User: A tryptophan stands out on one strand of the site I'm looking at, on a Roadblock/LC7 domain-containing protein from Trinickia violacea. The binder is an 80-residue miniprotein, and all swaps are in the binder.

Target sequence: MANVDNQSEPLLTLAEYLELSLDEGGLVILARTSEQSFTVYIGDMMDSLGDMRTRGNIAAATALAILEQTSPGWNQIVVGGQTYRFMRTYAQLEEIPATVFTPI

Starting binder: NLRLRFRAGDPEQIVQLKKAVRNVAAYLKELLEEYGVSDEIRDLVASFIDKSKASDDPQVIFENLLKALSIVKRVRKENQ

Predicted structure:
Amino acid sequence: MANVDNQSEPLLTLAEYLELSLDEGGLVILARTSEQSFTVYIGDMMDSLGDMRTRGNIAAATALAILEQTSPGWNQIVVGGQTYRFMRTYAQLEEIPATVFTPI
Amino acid sequence: NLRLRFRAGDPEQIVQLKKAVRNVAAYLKELLEEYGVSDEIRDLVASFIDKSKASDDPQVIFENLLKALSIVKRVRKENQ
């Protein structure tokens, strides 16, 4: 079994955040905070109800492409020669719709 | 401080979440076998997965799944 290595810039961006999150609790959260951008938050797998920490902003087009190129539920993708396994789920950050990427 | 709450907007989202839990469960079982973990660790992870499978509440499903994943994360780090 082999997955095709993705050279997609949106998936590379997601992979970078997934890598960043590994030392900070493991949850990557995307929420649209303006017409032009999504904010990236990092959450703690051990305390998913705790404080979310802002780690950056990404262009809305990039965030929407990430959502188009991933699936709700189980994902296994190859990006930059690395395999990423994660779950994509719907959530709300306060009252703002959010997407949570949980590394497996 | 922003709070994260897991929701399902419709029944299809619950179905997808339950399917994802089954896929994660199968993967974690194989991974724990590969790492050769103690019966205690295997059973603890299985207990959280069972609680996740037994619920229809997205918050309960995900909280228990995250507990299982956090244990596996520690095991993975100890085996690297």

How do they fit together?

Model: The structures and binding changes here all come from computer prediction, with nothing measured at the bench. That tryptophan, the target's W74, lies against the binder's first helix. The binder's opening strand pairs with the target strand carrying Q92, and its third helix covers the target's M45, M46 and M87. Each candidate is compared with the parent sequence, the best design so far.

User: What happens with L4G, R5P, Q16N and Q59S?

Model: They are predicted to destabilize the complex severely, leaving no reliable binding pose. In the parent, L4 nestles among the target's I29, M52, A91, L93 and V100, and R5 shares backbone hydrogen bonding with target Q92. Glycine has no side chain and proline no backbone NH, so both plausibly undermine the strand. Q16 and Q59 only graze the target.

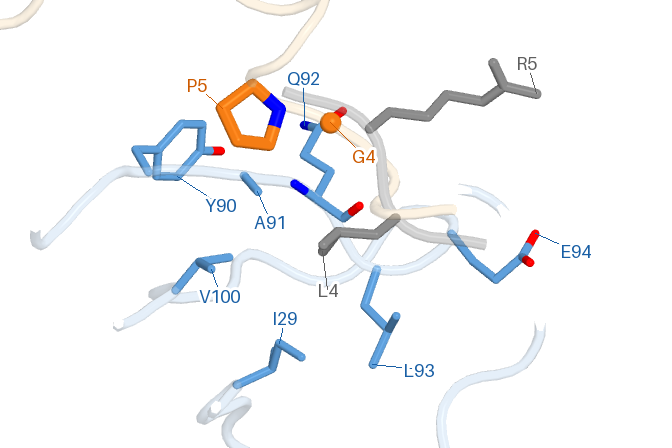
L4G and R5P, laid onto the earlier pose near target I29, Q92 and L93, with old side chains gray, new ones orange and target residues blue. Only one of the repeated predictions is pictured each time, with dashes for its possible hydrogen bonds; only those that persist from model to model count as bonds in the text.

User: And L4H, R7M, Q16Y and Y27W?

Model: This candidate is predicted to destabilize the complex. Of leucine's partners, the more polar H4 keeps only target L93, and M7 lets go of target Y90 and Q92. W27 still covers target W74, R85 and I104, but lacks tyrosine's hydrogen bond to R85. Y16 newly reaches target P72, G73 and T89, apparently too little to compensate.

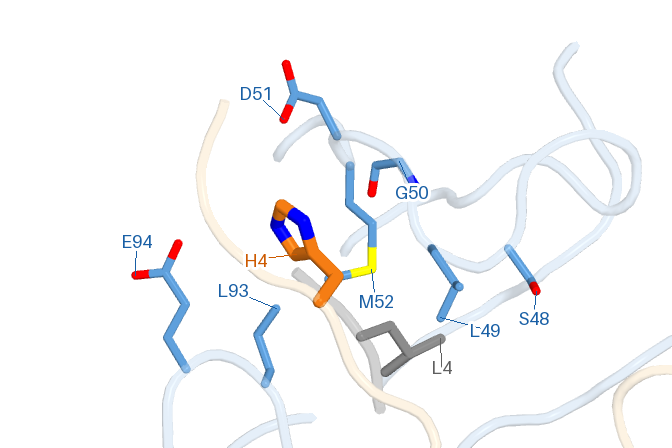
L4H beside target L49, M52 and L93.

User: How about L4I, R7H and Q13N?

Model: Predicted stability hardly moves, so the parent stays. I4 remains in a greasy setting, against target I29, L49 and A91, which suggests that a similar hydrophobic side chain can serve here. H7 keeps arginine's contacts with target Y90 and Q92, and Q13 had little contact to lose.

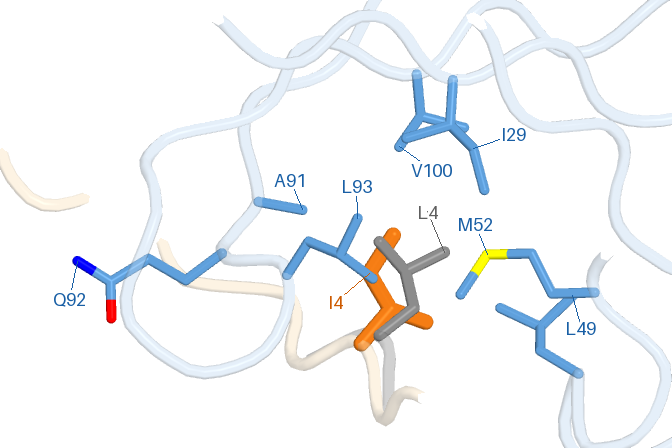
L4I among target I29, L49 and A91.

User: What do R3L, N23E and F62H do?

Model: Together they are predicted to stabilize the complex, and this becomes the parent sequence. H62 gives up phenylalanine's contact with target M87 but hydrogen-bonds to target T89. L3 loses arginine's bond to the target L49 backbone while preserving strand pairing with target E94, and E23 rests against target W74 as asparagine did. The new hydrogen bond may help, but no swap is tested alone.

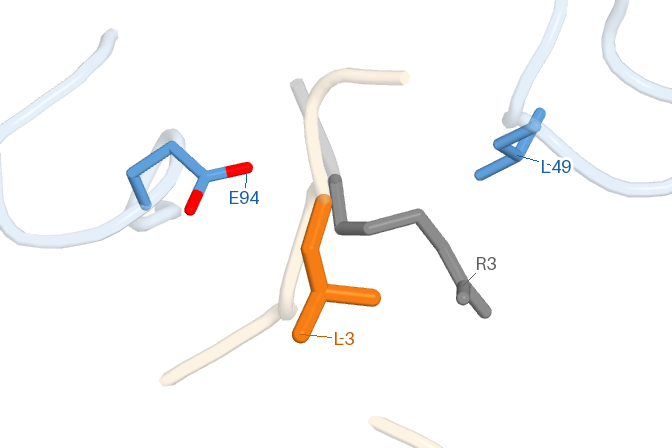
R3L near target L49 and E94.

User: What about L4A, R5M, F6I and A8P?

Model: The prediction is a strongly destabilized complex. A4 no longer reaches leucine's hydrophobic partners, I6 only skims target A91 and V100, and binder L2 loses its hold as well. M5 keeps the pairing with target Q92, while P8 makes no lasting contact. Shrinking the strand's hydrophobic side chains is a likely cause.

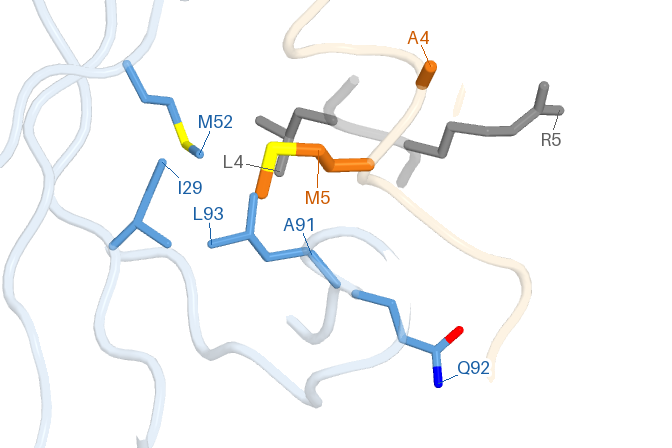
L4A and R5M near target I29, M52 and Q92, with the old binder laid onto the new pose.

User: And Y27V by itself?

Model: It is predicted to destabilize the complex. Tyrosine spans the target's W74, R85 and I104 and hydrogen-bonds to R85, whereas valine reaches only W74. Binder K73 and R76 pick up bonds to the target's C-terminal backbone, but in this parent they seem not to replace the ring and its hydroxyl.

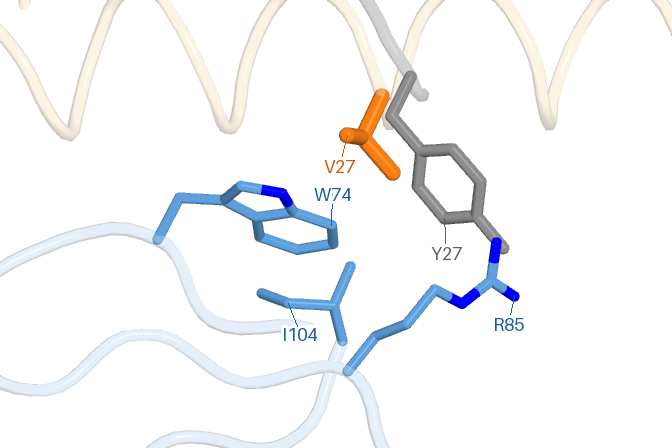
Y27V beside target W74, R85 and I104.

User: What does K73H do?

Model: This swap is predicted to stabilize the complex and is carried forward. Lysine only brushes the target's L22, G25 and G26 in the parent. Histidine settles against target L22, M45, P103 and I104 and hydrogen-bonds to the P103 backbone. A compact ring with polar nitrogens probably suits this mix of greasy side chains and exposed backbone. Binder R76 also gains a bond to the target I104 backbone.

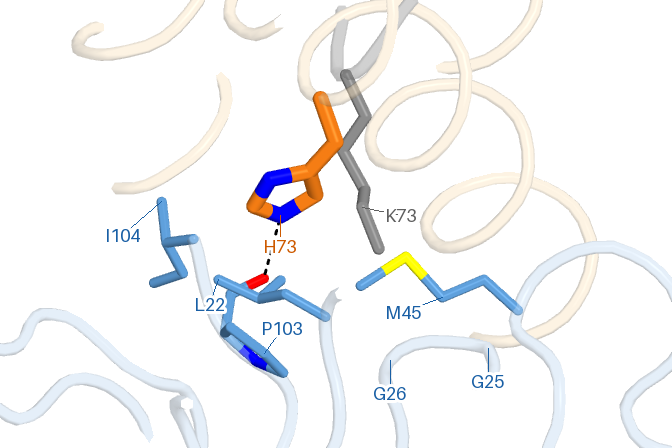
K73H among target L22, M45, P103 and I104.

User: How do P11E, E23T and L66I fare?

Model: They are predicted to destabilize the complex. I66 keeps target L27 and M45 but loses T102, and binder S70 slips off target M46. Isoleucine branches closer to the backbone than leucine, which may spoil the helix's fit. Position 11 stays clear of the target, and T23 still meets target W74.

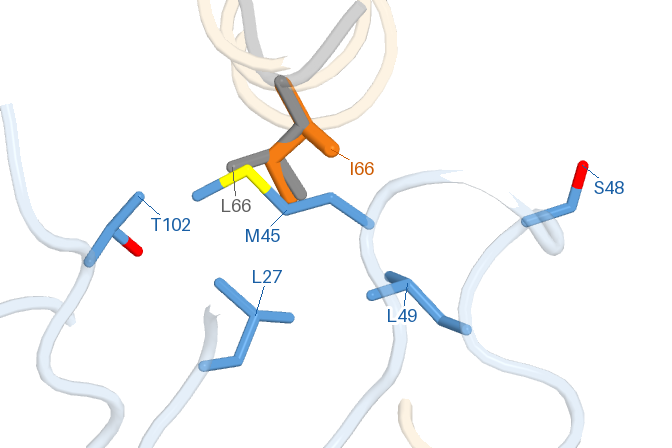
L66I near target L27, M45 and T102.

User: What about L2V, Y27M and R76A?

Model: A large destabilization is predicted. M27 loses target I104 and the hydrogen bond to target R85, and A76 cannot bond to the I104 backbone as arginine does. V2 retains leucine's neighbors and adds backbone pairing with target M52, so the loosened grip around the target's C terminus is the likelier explanation.

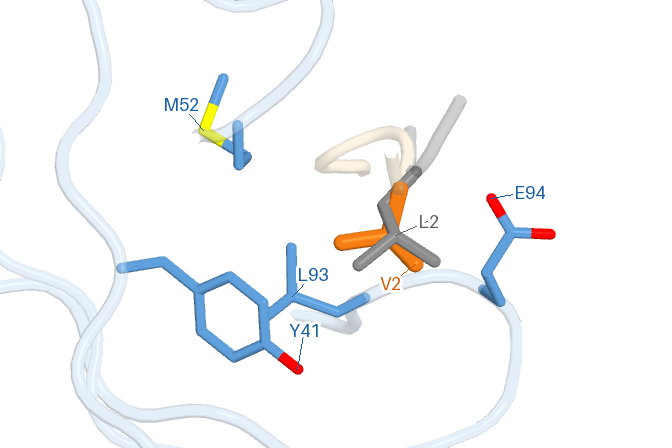
L2V beside target Y41, M52, L93 and E94.

User: And R5K, Y27V and L69T?

Model: Predicted stability is about the same, and the parent is kept. K5 preserves pairing with target Q92, but V27 again touches only target W74, and T69 keeps target M45 while losing I104. Binder V24 gains target M87, yet the contacts don't really explain why Y27V is tolerated here. Its cost seems to depend on the surrounding sequence.

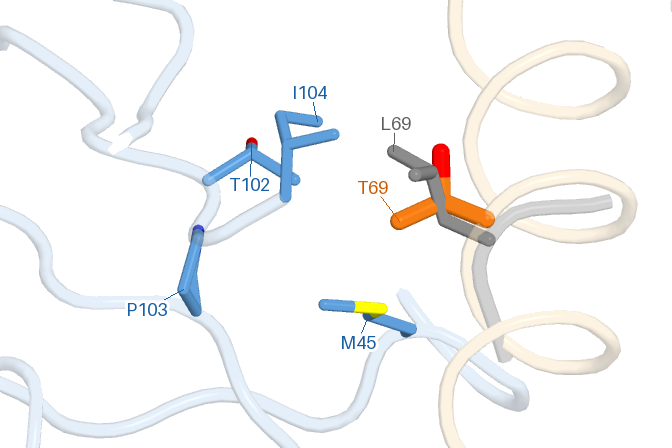
L69T near target M45 and I104.

User: What comes of L3H, L4Y and Y27R?

Model: These are predicted to destabilize the complex greatly. Y4 loses target A91 and V100 and bonds to the target S48 backbone, suggesting it is too bulky for leucine's place. R27 puts a positive charge beside the target's positive R85, where tyrosine made a hydrogen bond. Either could outweigh the bond H3 gains to the target L49 backbone.

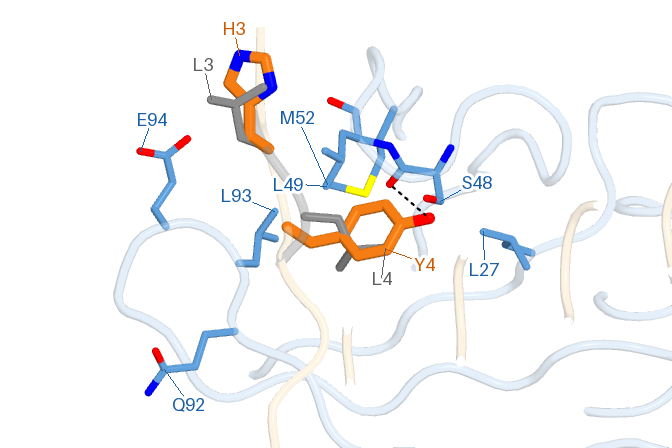
L4Y and L3H near target S48, L49, M52 and E94.

User: What about R5K alone?

Model: It is predicted to leave stability essentially unchanged and isn't adopted. Both residues pair with target Q92 through the backbone, which this conservative swap leaves intact. A salt bridge appears between binder K77 and target D23, without evident benefit.

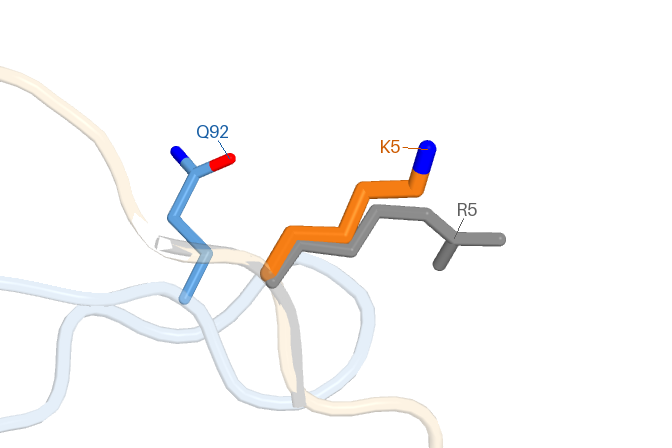
R5K beside target Q92.

User: And F6L, R7H and E63K?

Model: The complex is predicted to be destabilized. L6 keeps target A91 but falls short of V100. H7 still touches target Y90 and Q92, but loses the backbone pairing with the former and the hydrogen bond to the latter. Position 63 hardly engages the target either way. R7H was tolerated in an earlier combination, so the smaller side chain at 6 is a reasonable suspect.

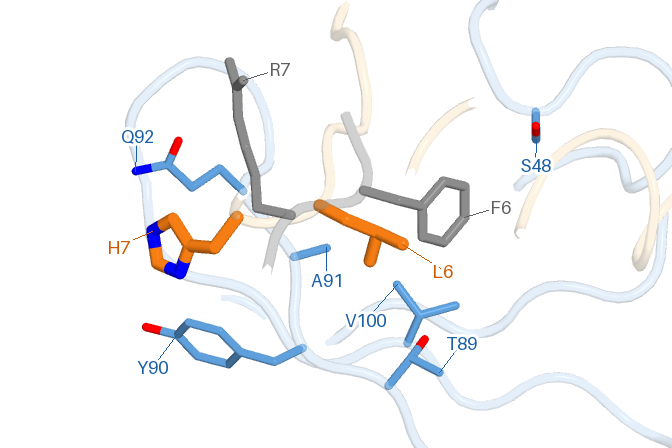
R7H and F6L near target Y90, A91, Q92 and V100.

User: What does N1S do?

Model: No real change in stability is predicted, so the parent stands. Asparagine only grazes target D51 and E94. Serine sits closer against D51, but a small contact at the chain's tip probably counts for little.

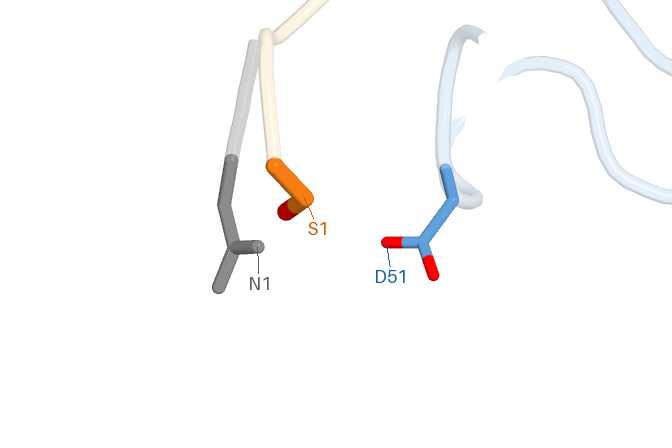
N1S beside target D51.

User: And L2N?

Model: This one is predicted to be neutral and isn't kept. Asparagine retains target Y41 and L93, loses E94, and hydrogen-bonds to the target M52 backbone. Those polar interactions may offset the loss of leucine's greasy surface.

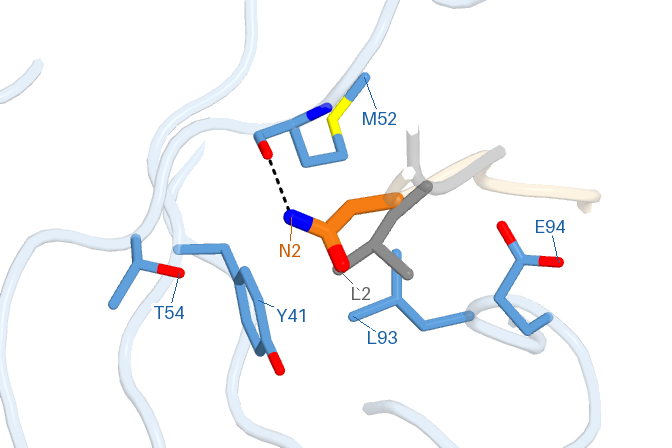
L2N among target Y41, M52 and L93.

User: How about N1S, R7V, L31R and H62M?

Model: This candidate is predicted to stabilize the complex and takes over as parent sequence. V7 drops arginine's hydrogen bond to target Q92, keeps the pairing with target Y90, and adds contact with target A91. Valine also favors extended backbones. M62 trades histidine's bond to target T89 for hydrophobic contact with both T89 and M87. N1S was neutral alone and R31 stays off the target, so positions 7 and 62 are the likelier contributors.

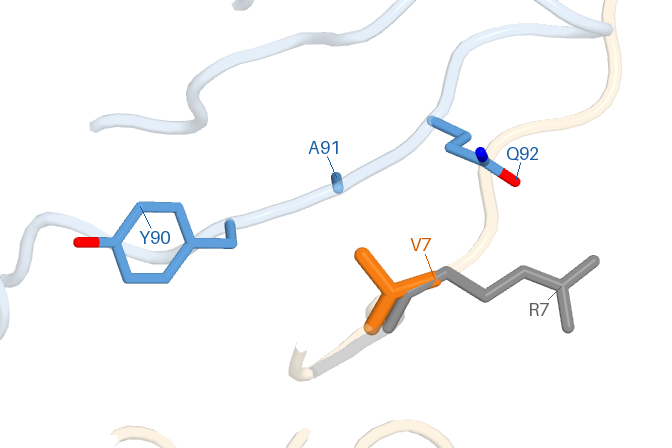
R7V against target Y90, A91 and Q92.

User: What happens with F6I, V7E and Q13W?

Model: They are predicted to destabilize the complex. I6 leaves phenylalanine's partners, target T89 and V100, for target L49. E7 gains a hydrogen bond to target Q92 but loses A91, while W13 extends from target Y90 onto T89. The loss of the ring at 6 may matter, though again it isn't isolated.

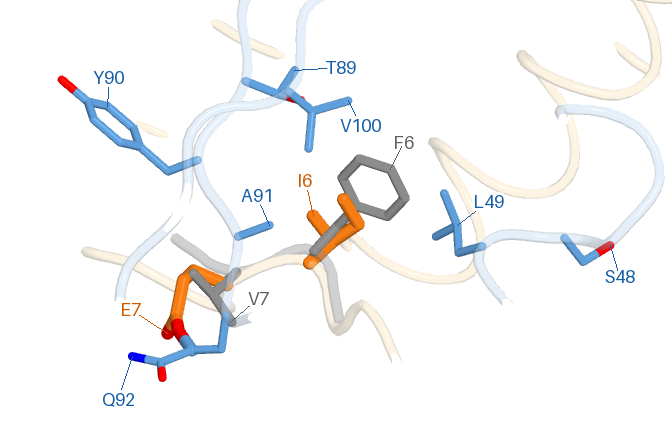
V7E and F6I near target L49, Y90, Q92 and V100.

User: And L3E, L69F and R76D?

Model: Destabilization is the prediction here. E3 keeps backbone pairing with target E94 but loses target L49. D76 drops the bond to target I104, whose terminal carboxylate could repel it. F69 touches more of the target, adding M45, M87 and T102, yet binder H73 loses target L22 and P103, perhaps crowded by the larger ring.

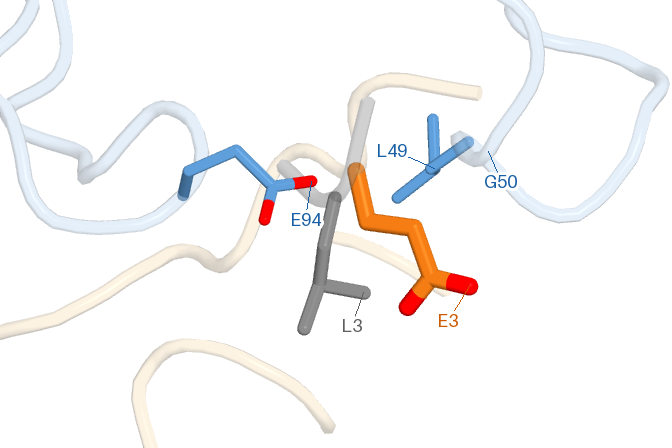
L3E near target L49, G50 and E94.

User: What about L2M, V7F and E23R?

Model: Stability is predicted to stay much the same, so the parent remains. M2 keeps target Y41, L93 and E94, F7 keeps target Y90, A91 and Q92, and R23 still lies against target W74. That spot appears tolerant of either charge.

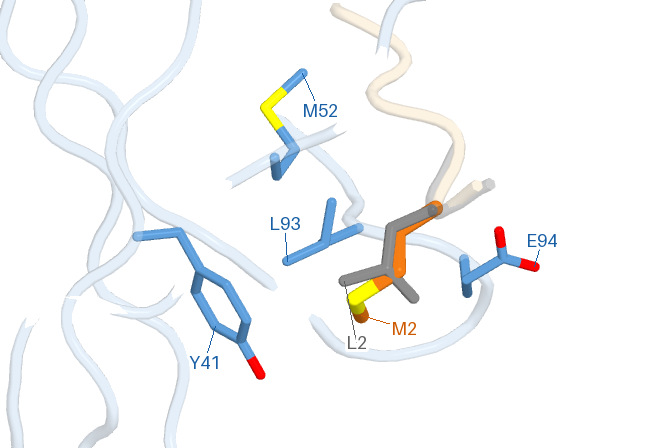
L2M beside target Y41, L93 and E94.

User: Which design comes out best overall?

Model: The one carrying N1S, R3L, R7V, N23E, L31R, F62M and K73H. It is predicted to form a much more stable complex than the start, with a confidently modelled interface.

Final binder: SLLLRFVAGDPEQIVQLKKAVREVAAYLKERLEEYGVSDEIRDLVASFIDKSKASDDPQVIMENLLKALSIVHRVRKENQ

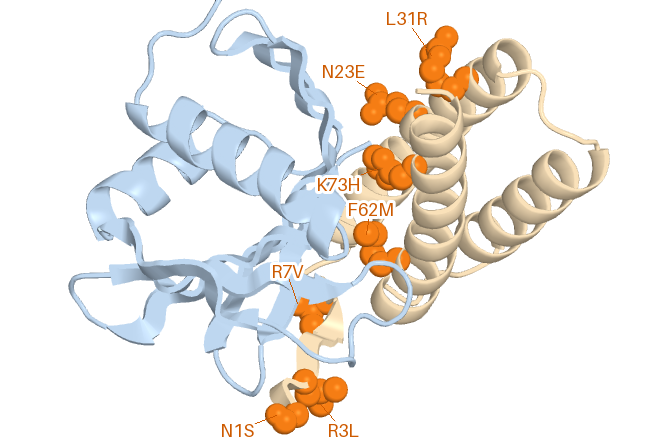
The final complex, with the target pale blue, the binder pale orange and side chains that differ from the start as orange spheres.

User: So what does this target want from a binder?

Model: The predictions favor a binder strand that pairs with the target's Y90, Q92 and E94 and supplies well-sized hydrophobic side chains. Binder position 4 suits leucine, or possibly isoleucine, against target I29, M52, L93 and V100, and position 6 suits phenylalanine. Valine or phenylalanine works at 7, while positions 1, 2 and 23 are more forgiving.

On the helices, they favor tyrosine at 27 across target W74, R85 and I104, although valine passes in one combination. The best design has methionine at 62 and leucines at 66 and 69, and arginine at 76 bonding to the target I104 backbone. Histidine at 73, beside target P103, is the only gain traced to a single swap.

The things to avoid are inferred mostly from combined swaps: tiny, polar or oversized residues at 4, proline within the strand, smaller side chains at 6, positive charge at 27 next to target R85, and loss of the arginine at 76.